Researcher: The target is the transcriptional regulator MraZ from Pseudomonadota, with this sequence: MALDPKGRISMPARHRDQLLADCGGRLTLTRHPDGCLLLYPRPKWERKRDELAQMPYSARGLQRLLLGSATDVELDSAGRVLVPATLREDAALQREVSVVGMGEHFELWDPERLRQMEERDLAGGLPDAAAGFSF

The starting minibinder is: GDDAVPDVRAYALLRYDPASGRWEMFFAFRYTVRLDDDDDDDNRAAVRAIDERLRRYERFFRSVLALLNALR

Backbone model:
């Protein structure tokens, strides 16, 4: 395997430094129901995985999506993250990726999908509190 | 895009924690990078510029947070 397979995203040094210090560069990717990918430090993912496993029956769709799509990845020595082809396809990632940071995890978006999501938020509101699960 | 790399956008989400008696901050941000462009000098320069902007925003927000907590 070449050290540089297709599907890599370069992380700014700030993120590399933080992730190496916090979790040794061990990360997990999974899918979000809104169509982006979630990128977690692995310890944070493990806590979310456990929280997700305790959710009631009504959350089985969310459990299948997040748990079934979870893929462990590692930050390489150059500060890059490989996004597997199936996850790139699921999130429609092509030549550009919009990276959104919200606390201790990242969202990886197709820029057009992100634009559409932002338009929806401005027009209609934000249902996150009603879902009962914080990503 | 090409040389129209989106501006780095950054935010400070502030919350008062009654238990600690202090303001806490979430640093939030958005930027766009190119996929699979790791040998491109232009991409490496863009990633360095994003890094510098993120660090500058975060340093500023941390200073504001420190002031808020000093005034409490």
């Amino acid at each position: 395997m070449a050290l540089d397979p297709k599907g890599r995203i370069s992380m700014p040094a700030r993120h590399r430094d933080q992730l190496l210090a916090d979790c040794g560069g061990r990360l997990t990717l999974t899918r979000h129901p809104d169509g982006c990918l979630l990128l977690y430090p692995r310890p944070k993912w493990e806590r979310k995985r456990d929280e997700l496993a305790q959710m009631p029956y009504s959350a089985r769709g969310l459990q299948r999506l997040l748990l079934g799509s979870a893929t462990d990845v590692e930050l390489d020595s150059a500060g890059r993250v490989l996004v597997p082809a199936t996850l790139r396809e699921d999130a429609a990632l092509q030549r550009e990726v919009s990276v959104v940071g919200m606390g201790e995890h990242f969202e990886l978006w197709d820029p057009e999908r992100l634009r559409q999501m932002e338009e929806r938020d401005l027009a209609g509101g934000l249902p996150d509190a009603a879902a009962g699960f914080s990503f | 895009g090409d040389d129209a790399v989106p501006d780095v956008r950054a935010y400070a989400l502030l919350r008062y924690d009654p238990a600690s008696g202090r303001w806490e901050m979430f640093f939030a941000f958005r930027y766009t990078v190119r996929l699979d462009d790791d040998d491109d000098d232009d991409n490496r320069a863009a990633v360095r510029a994003i890094d510098e902007r993120l660090r500058r925003y975060e340093r500023f927000f941390r200073s504001v947070l420190a002031l808020l907590n000093a005034l409490r």

Modeller: All structures and binding effects here are computed, and would take experiments to confirm.

Researcher: The first step mutates the binder's threonine 32 to arginine and arginine 55 to tyrosine. What happens?

Modeller: It ranks far worse than the starting design, our baseline. On the binder's second strand, Arg32 gains a salt bridge to the target's Glu96 but gives up threonine's hydrogen bond to Ser98. On its first helix, Tyr55 loses the salt bridge to the target's Asp17. Either loss could matter.

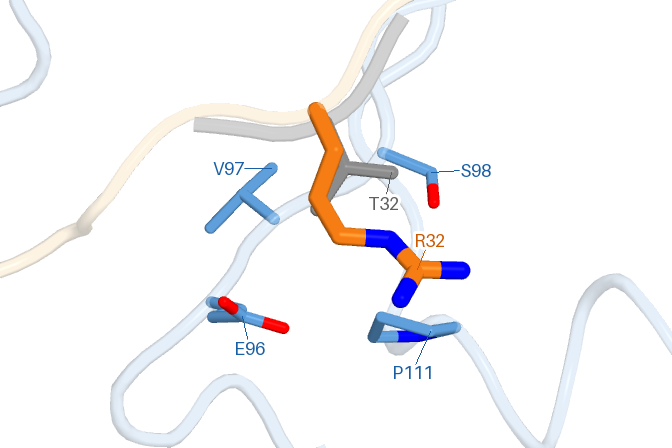
Threonine 32 to arginine near the target's Glu96 and Ser98, with old side chains gray, new ones orange and target residues blue. Only one of the repeated predictions is pictured each time, with dashes for its possible hydrogen bonds; a bond that most other predictions lack is treated as absent in the text.

Researcher: What about phenylalanine 29 to tyrosine with arginine 30 to lysine?

Modeller: The predicted effect is neutral. Tyr29 trades packing against the target's Phe106 for a hydrogen bond to His15. Lys30 leaves the target's Leu114 but, still positive, keeps the salt bridge to Glu118. The baseline stays.

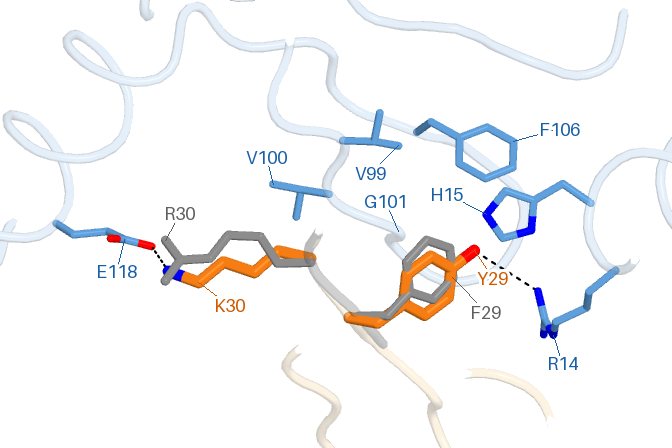
Phenylalanine 29 to tyrosine and arginine 30 to lysine, with the target's His15, Phe106 and Glu118.

Researcher: Next come glycine 1 to serine, alanine 28 to phenylalanine and aspartate 36 to asparagine.

Modeller: The design ranks about the same, so none is kept. Position 1 makes no lasting contact either way, while the larger Phe28 reaches the target's Met102. In the loop after the strand, Asn36 preserves aspartate's hydrogen bonds to the backbone of the target's Gly7 and Arg8, as suits its similar shape.

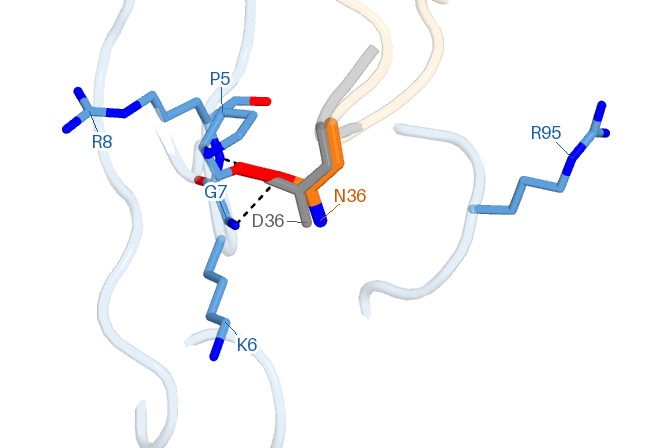
Aspartate 36 to asparagine beside the target's Lys6, Gly7 and Arg8.

Researcher: And valine 33 to arginine, aspartate 36 to glutamate and isoleucine 50 to valine?

Modeller: That is computed to be strongly unfavorable. Arg33 retains the backbone bond to the target's Val97, but the longer Glu36 takes over the salt bridge that binder Asp38 made with the target's Arg80. The shorter Val50 hardly reaches the target's Pro12. A rearranged loop and thinner helix packing may both contribute.

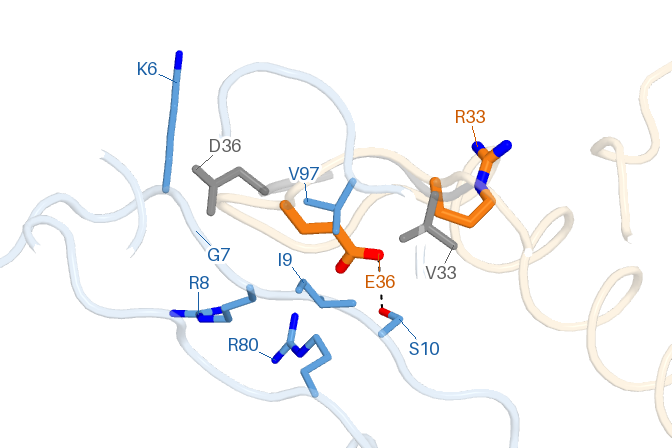
Aspartate 36 to glutamate and valine 33 to arginine, with the target's Arg8, Arg80 and Val97.

Researcher: Suppose we change arginine 30 to glutamine, tyrosine 31 to tryptophan and valine 47 to isoleucine.

Modeller: The predicted effect is strongly negative. Trp31 touches more of the target, adding Met11 and Phe106, but loses tyrosine's hydrogen bond to His15. Neutral Gln30 cedes the target's Glu118 to binder Arg9, and Ile47 shifts from the target's Pro12 to Ser10. The bulkier ring may fit poorly, though it isn't tested alone.

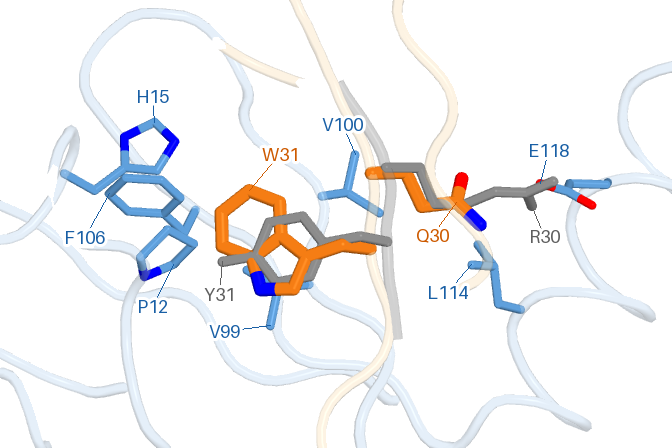
Tyrosine 31 to tryptophan and arginine 30 to glutamine, with the target's Pro12, His15 and Glu118.

Researcher: How do phenylalanine 27 to alanine, phenylalanine 29 to glutamine and arginine 30 to lysine fare?

Modeller: They leave the ranking essentially unchanged, and the baseline stands. Ala27 loses packing on the target's Arg14, Gln29 hydrogen-bonds to the target's His15, and Lys30 holds the Glu118 salt bridge. Position 29 keeps its backbone bond to the target's Gly101, so strand pairing may matter more here than either ring.

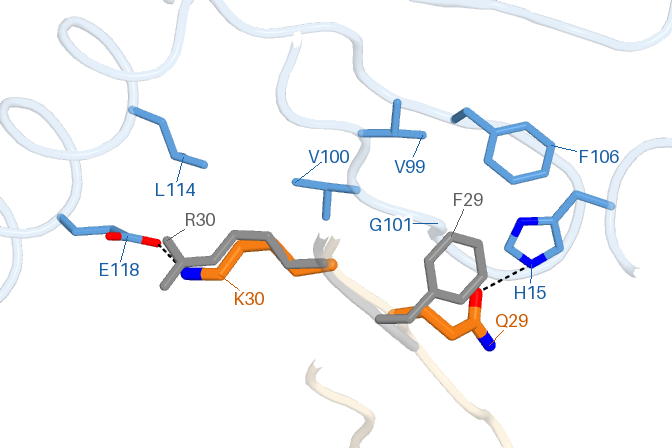
Phenylalanine 29 to glutamine and arginine 30 to lysine, with the target's His15, Gly101 and Glu118.

Researcher: What of valine 47 to glutamate with arginine 55 to tyrosine?

Modeller: This pair ranks much worse. Charged Glu47 abandons the target's nonpolar Pro12, and Tyr55 loses hold of both Arg14 and Asp17 on the target. Both steps containing Tyr55 fare badly, suggesting that arginine matters, though each includes another mutation.

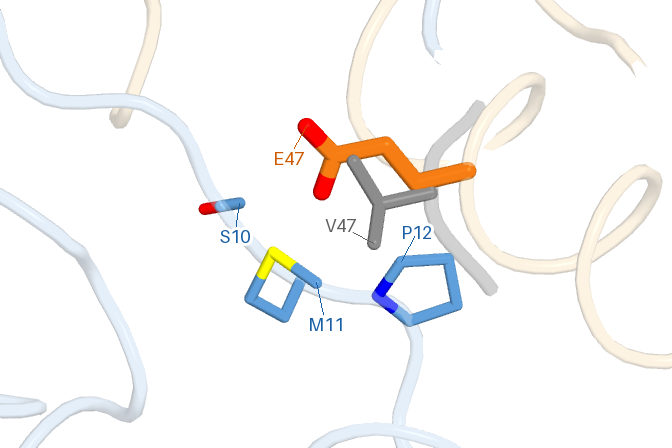
Valine 47 to glutamate near the target's Ser10, Met11 and Pro12.

Researcher: Now take threonine 32 to tryptophan, valine 33 to leucine and leucine 54 to threonine.

Modeller: The result is computed to be highly unfavorable, and the binder cannot be placed reliably. The original residues bonded to the target's Ser98 and Val97 and packed against its Pro12. Replacing two strand-favoring, beta-branched residues might weaken the pairing, but there are no trustworthy new contacts to judge by.

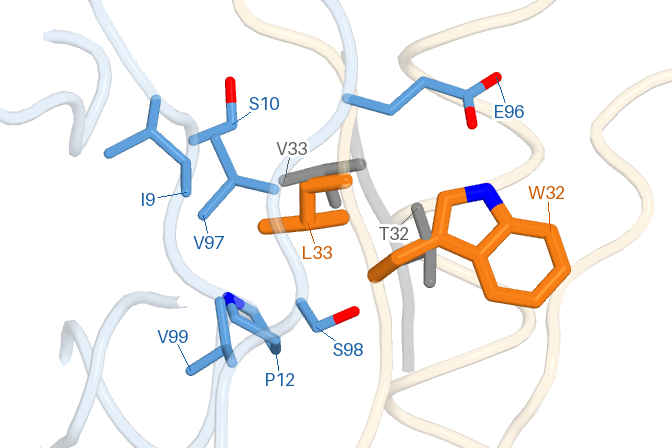
Valine 33 to leucine and threonine 32 to tryptophan, with the target's Glu96, Val97 and Ser98.

Researcher: And alanine 45 to arginine with valine 47 to isoleucine?

Modeller: The predicted effect is negligible, so neither is kept. Position 45 stays off the interface. Ile47 maintains nonpolar contact with the target's Pro12 and adds Ser10, making it an unlikely sole cause of the earlier drop alongside Trp31.

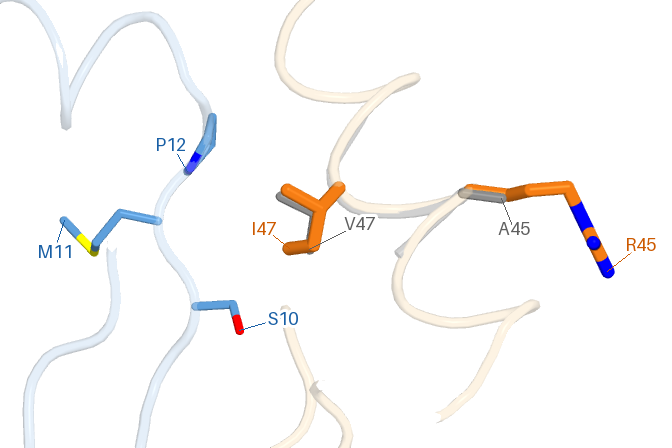
Valine 47 to isoleucine and alanine 45 to arginine, with the target's Ser10 and Pro12.

Researcher: What if alanine 28 to phenylalanine and aspartate 36 to asparagine come with aspartate 41 to proline?

Modeller: That ranks better, and all three enter the baseline. As before, Phe28 meets the target's Met102 and Asn36 bonds to Gly7 and Arg8. Binder Phe27 also gains a backbone bond to the target's Gly103. Pro41, like the aspartate, has no stable target contact, but it may stiffen the start of the helix.

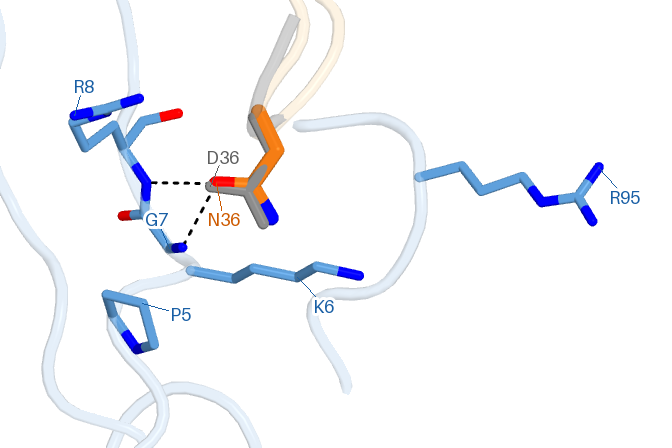
Aspartate 36 to asparagine alongside the target's Lys6, Gly7 and Arg8.

Researcher: Then what about reverting phenylalanine 28 to alanine and asparagine 36 to aspartate?

Modeller: It ranks level with the new baseline, which we retain. Ala28 lets go of the target's Met102, Asp36 bonds to its Arg8 and Ser10, and the binder's bonds to Gly103 and Arg80 disappear. Only Pro41 now differs from the start, so it probably accounts for much of the predicted gain, which the contacts don't explain.

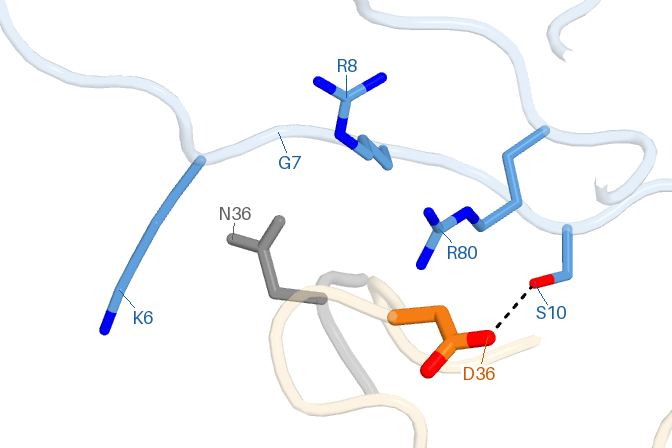
Asparagine 36 to aspartate with the target's Arg8, Ser10 and Arg80.

Researcher: How about phenylalanine 27 to methionine, phenylalanine 28 to tyrosine and phenylalanine 29 to tyrosine?

Modeller: The predicted effect is negative. Both tyrosines preserve the old packing, and Tyr29 adds a hydrogen bond to the target's His15. Met27 loses the packing on the target's Arg14 and the Gly103 backbone bond. That is the visible loss, though alanine was tolerated here in another combination.

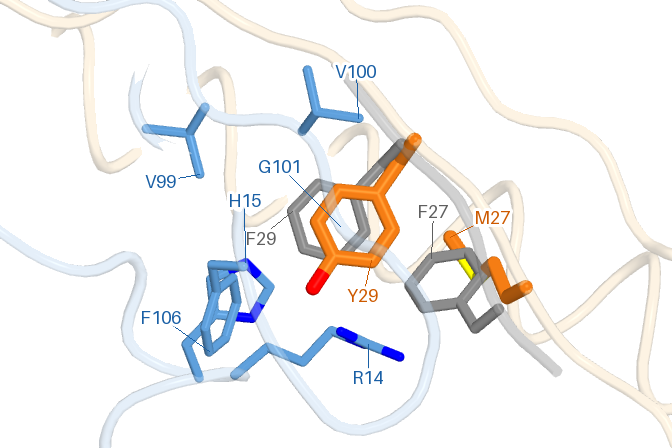
Phenylalanine 29 to tyrosine and phenylalanine 27 to methionine, with the target's Arg14, His15 and Phe106.

Researcher: Next are phenylalanine 27 to leucine and asparagine 36 to tryptophan.

Modeller: Together they rank far below the baseline. Leu27 only grazes the target's Arg14 and Gly103. Trp36 lies against the target's Arg95, giving up the hydrogen bonds to Gly7 and Arg8, while binder Leu35 slips off the target's Ile9. That backbone edge probably suits a small polar partner.

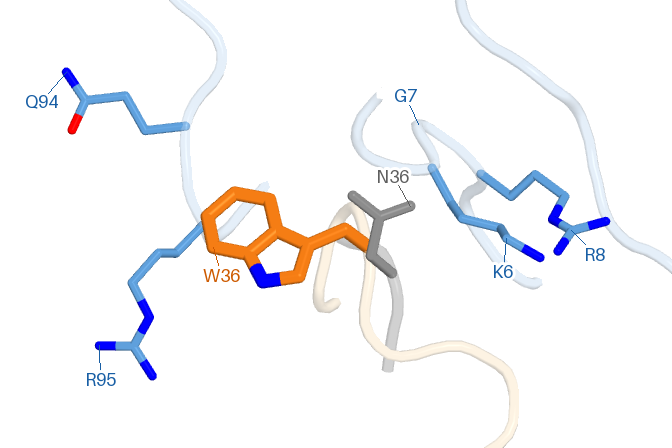
Asparagine 36 to tryptophan near the target's Gly7, Arg8 and Arg95.

Researcher: And phenylalanine 27 to histidine, arginine 34 to glutamate and asparagine 36 to aspartate?

Modeller: The computed effect is very unfavorable. Asp36 keeps the loop's hydrogen bonds, but His27 loses the target's Arg14 and the Gly103 bond. Where Arg34 made little contact, Glu34 puts negative charge beside the target's Glu96, so repulsion may contribute. Binder Arg55 also loses its salt bridge.

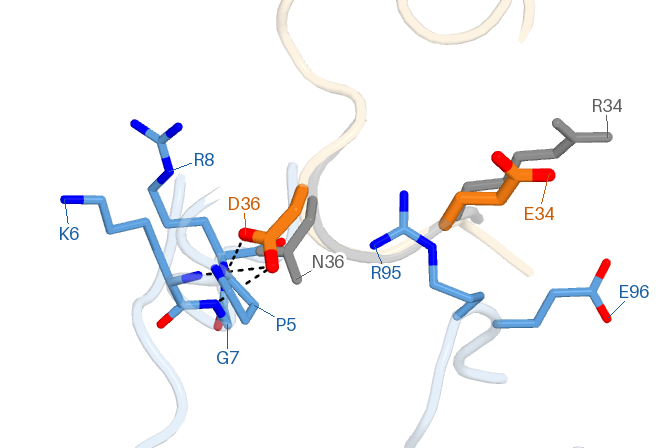
Asparagine 36 to aspartate and arginine 34 to glutamate, with the target's Arg8, Arg95 and Glu96.

Researcher: What follows from arginine 34 to aspartate, aspartate 38 to glutamate and arginine 55 to glutamine?

Modeller: The design ranks much worse, with no dependable binding arrangement. In the baseline, Asp38 pairs with the target's Arg8 and Arg80, and Arg55 with its Asp17. Lengthening one partner and neutralizing the other could disrupt these salt bridges, and position 34 is again acidic, but the causes can't be separated.

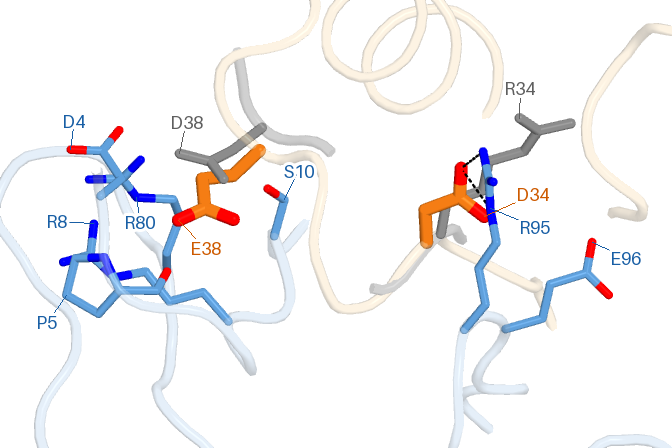
Aspartate 38 to glutamate and arginine 34 to aspartate, with the target's Arg8, Arg80 and Glu96.

Researcher: Consider phenylalanine 26 to threonine with arginine 30 to alanine.

Modeller: The predicted effect is positive, and both join the baseline. Phe26 had no persistent contact by this stage, and Thr26 just brushes the target's Gly103. Ala30 gives up the target's Leu114 and Glu118, but binder Arg9, on the first strand, takes over the salt bridge. That handover also occurred with Gln30, so it can't explain the gain by itself.

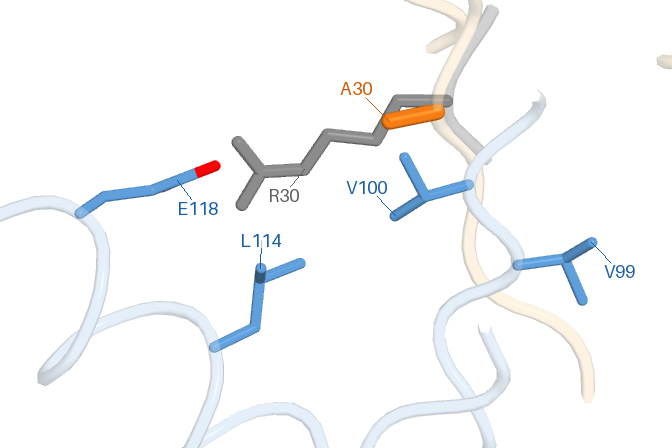
Arginine 30 to alanine near the target's Val100, Leu114 and Glu118.

Researcher: What about alanine 30 to serine and leucine 54 to valine?

Modeller: That is computed to be markedly unfavorable. Ser30 adds contact with the target's Val100, but the shorter Val54 no longer reaches its Pro12. Binder Phe27 loses its contacts and Arg55 its salt bridge. Leucine's reach may help seat the helix, consistent with the earlier Thr54 design.

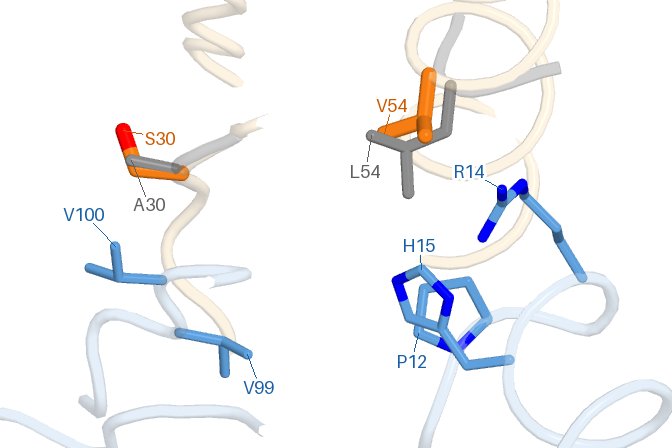
Leucine 54 to valine and alanine 30 to serine, with the target's Pro12, Arg14 and Val100.

Researcher: And phenylalanine 27 to tyrosine, phenylalanine 29 to glutamate and glutamate 58 to methionine?

Modeller: They rank far worse. Glu29 gains a salt bridge to the target's Arg14 but leaves Phe106, while uncharged Met58 loses the helix's salt bridge to that arginine. Tyr27 scarcely touches it and drops the Gly103 bond. Moving the negative charge from helix to strand appears not to compensate.

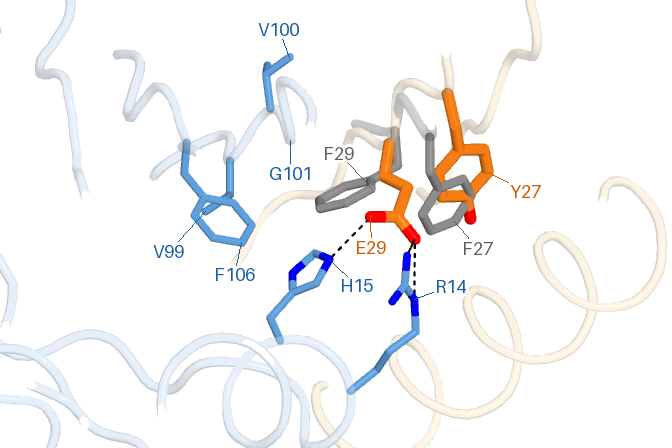
Phenylalanine 29 to glutamate and phenylalanine 27 to tyrosine, with the target's Arg14, His15 and Phe106.

Researcher: Which design comes out best overall?

Modeller: The baseline carrying Thr26, Phe28, Ala30, Asn36 and Pro41. It ranks better than the start and has a confidently predicted interface: GDDAVPDVRAYALLRYDPASGRWEMTFFFAYTVRLNDDDDPDNRAAVRAIDERLRRYERFFRSVLALLNALR

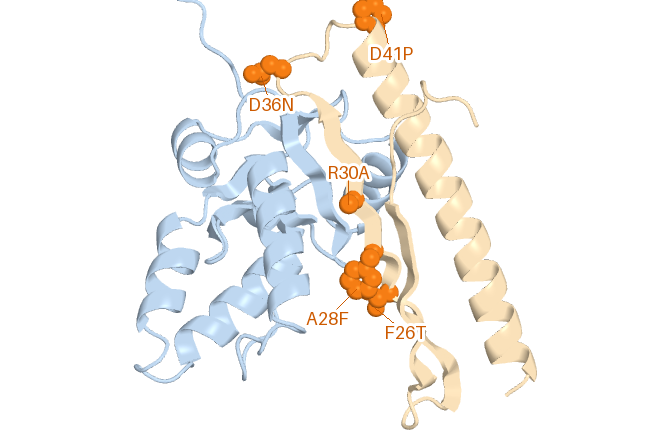
The whole final complex, with the target pale blue, the binder pale orange and side chains differing from the start as orange spheres.

Researcher: What does this target want from a binder?

Modeller: The predictions favor a strand whose positions 27 to 35 pair with the target's backbone from Gly103 to Arg95. Along it, they favor Tyr31 bonding to the target's His15, a small hydroxyl at 32 for Ser98, and nonpolar Leu35 against Ile9. Position 29 tolerates phenylalanine, tyrosine or glutamine, and 30 can be small when binder Arg9 covers the target's Glu118.

In the loop, they favor asparagine or aspartate at 36 for the target's Gly7 and Arg8 backbone, with Asp38 facing Arg8 and Arg80. Proline at 41 seems to help indirectly. On the helix, nonpolar residues at 47 and 54 cover the target's Pro12, Asp51 bonds to the backbone of Ala13 and Arg14, and Arg55 and Glu58 complement the target's Asp17 and Arg14.

The predictions argue against bulkier residues at 31, 32 or 36, acids at 34 or 47, shorter side chains at 50 or 54, and removing the charge at 55 or 58. Those warnings come from combined mutations, so each remains an inference.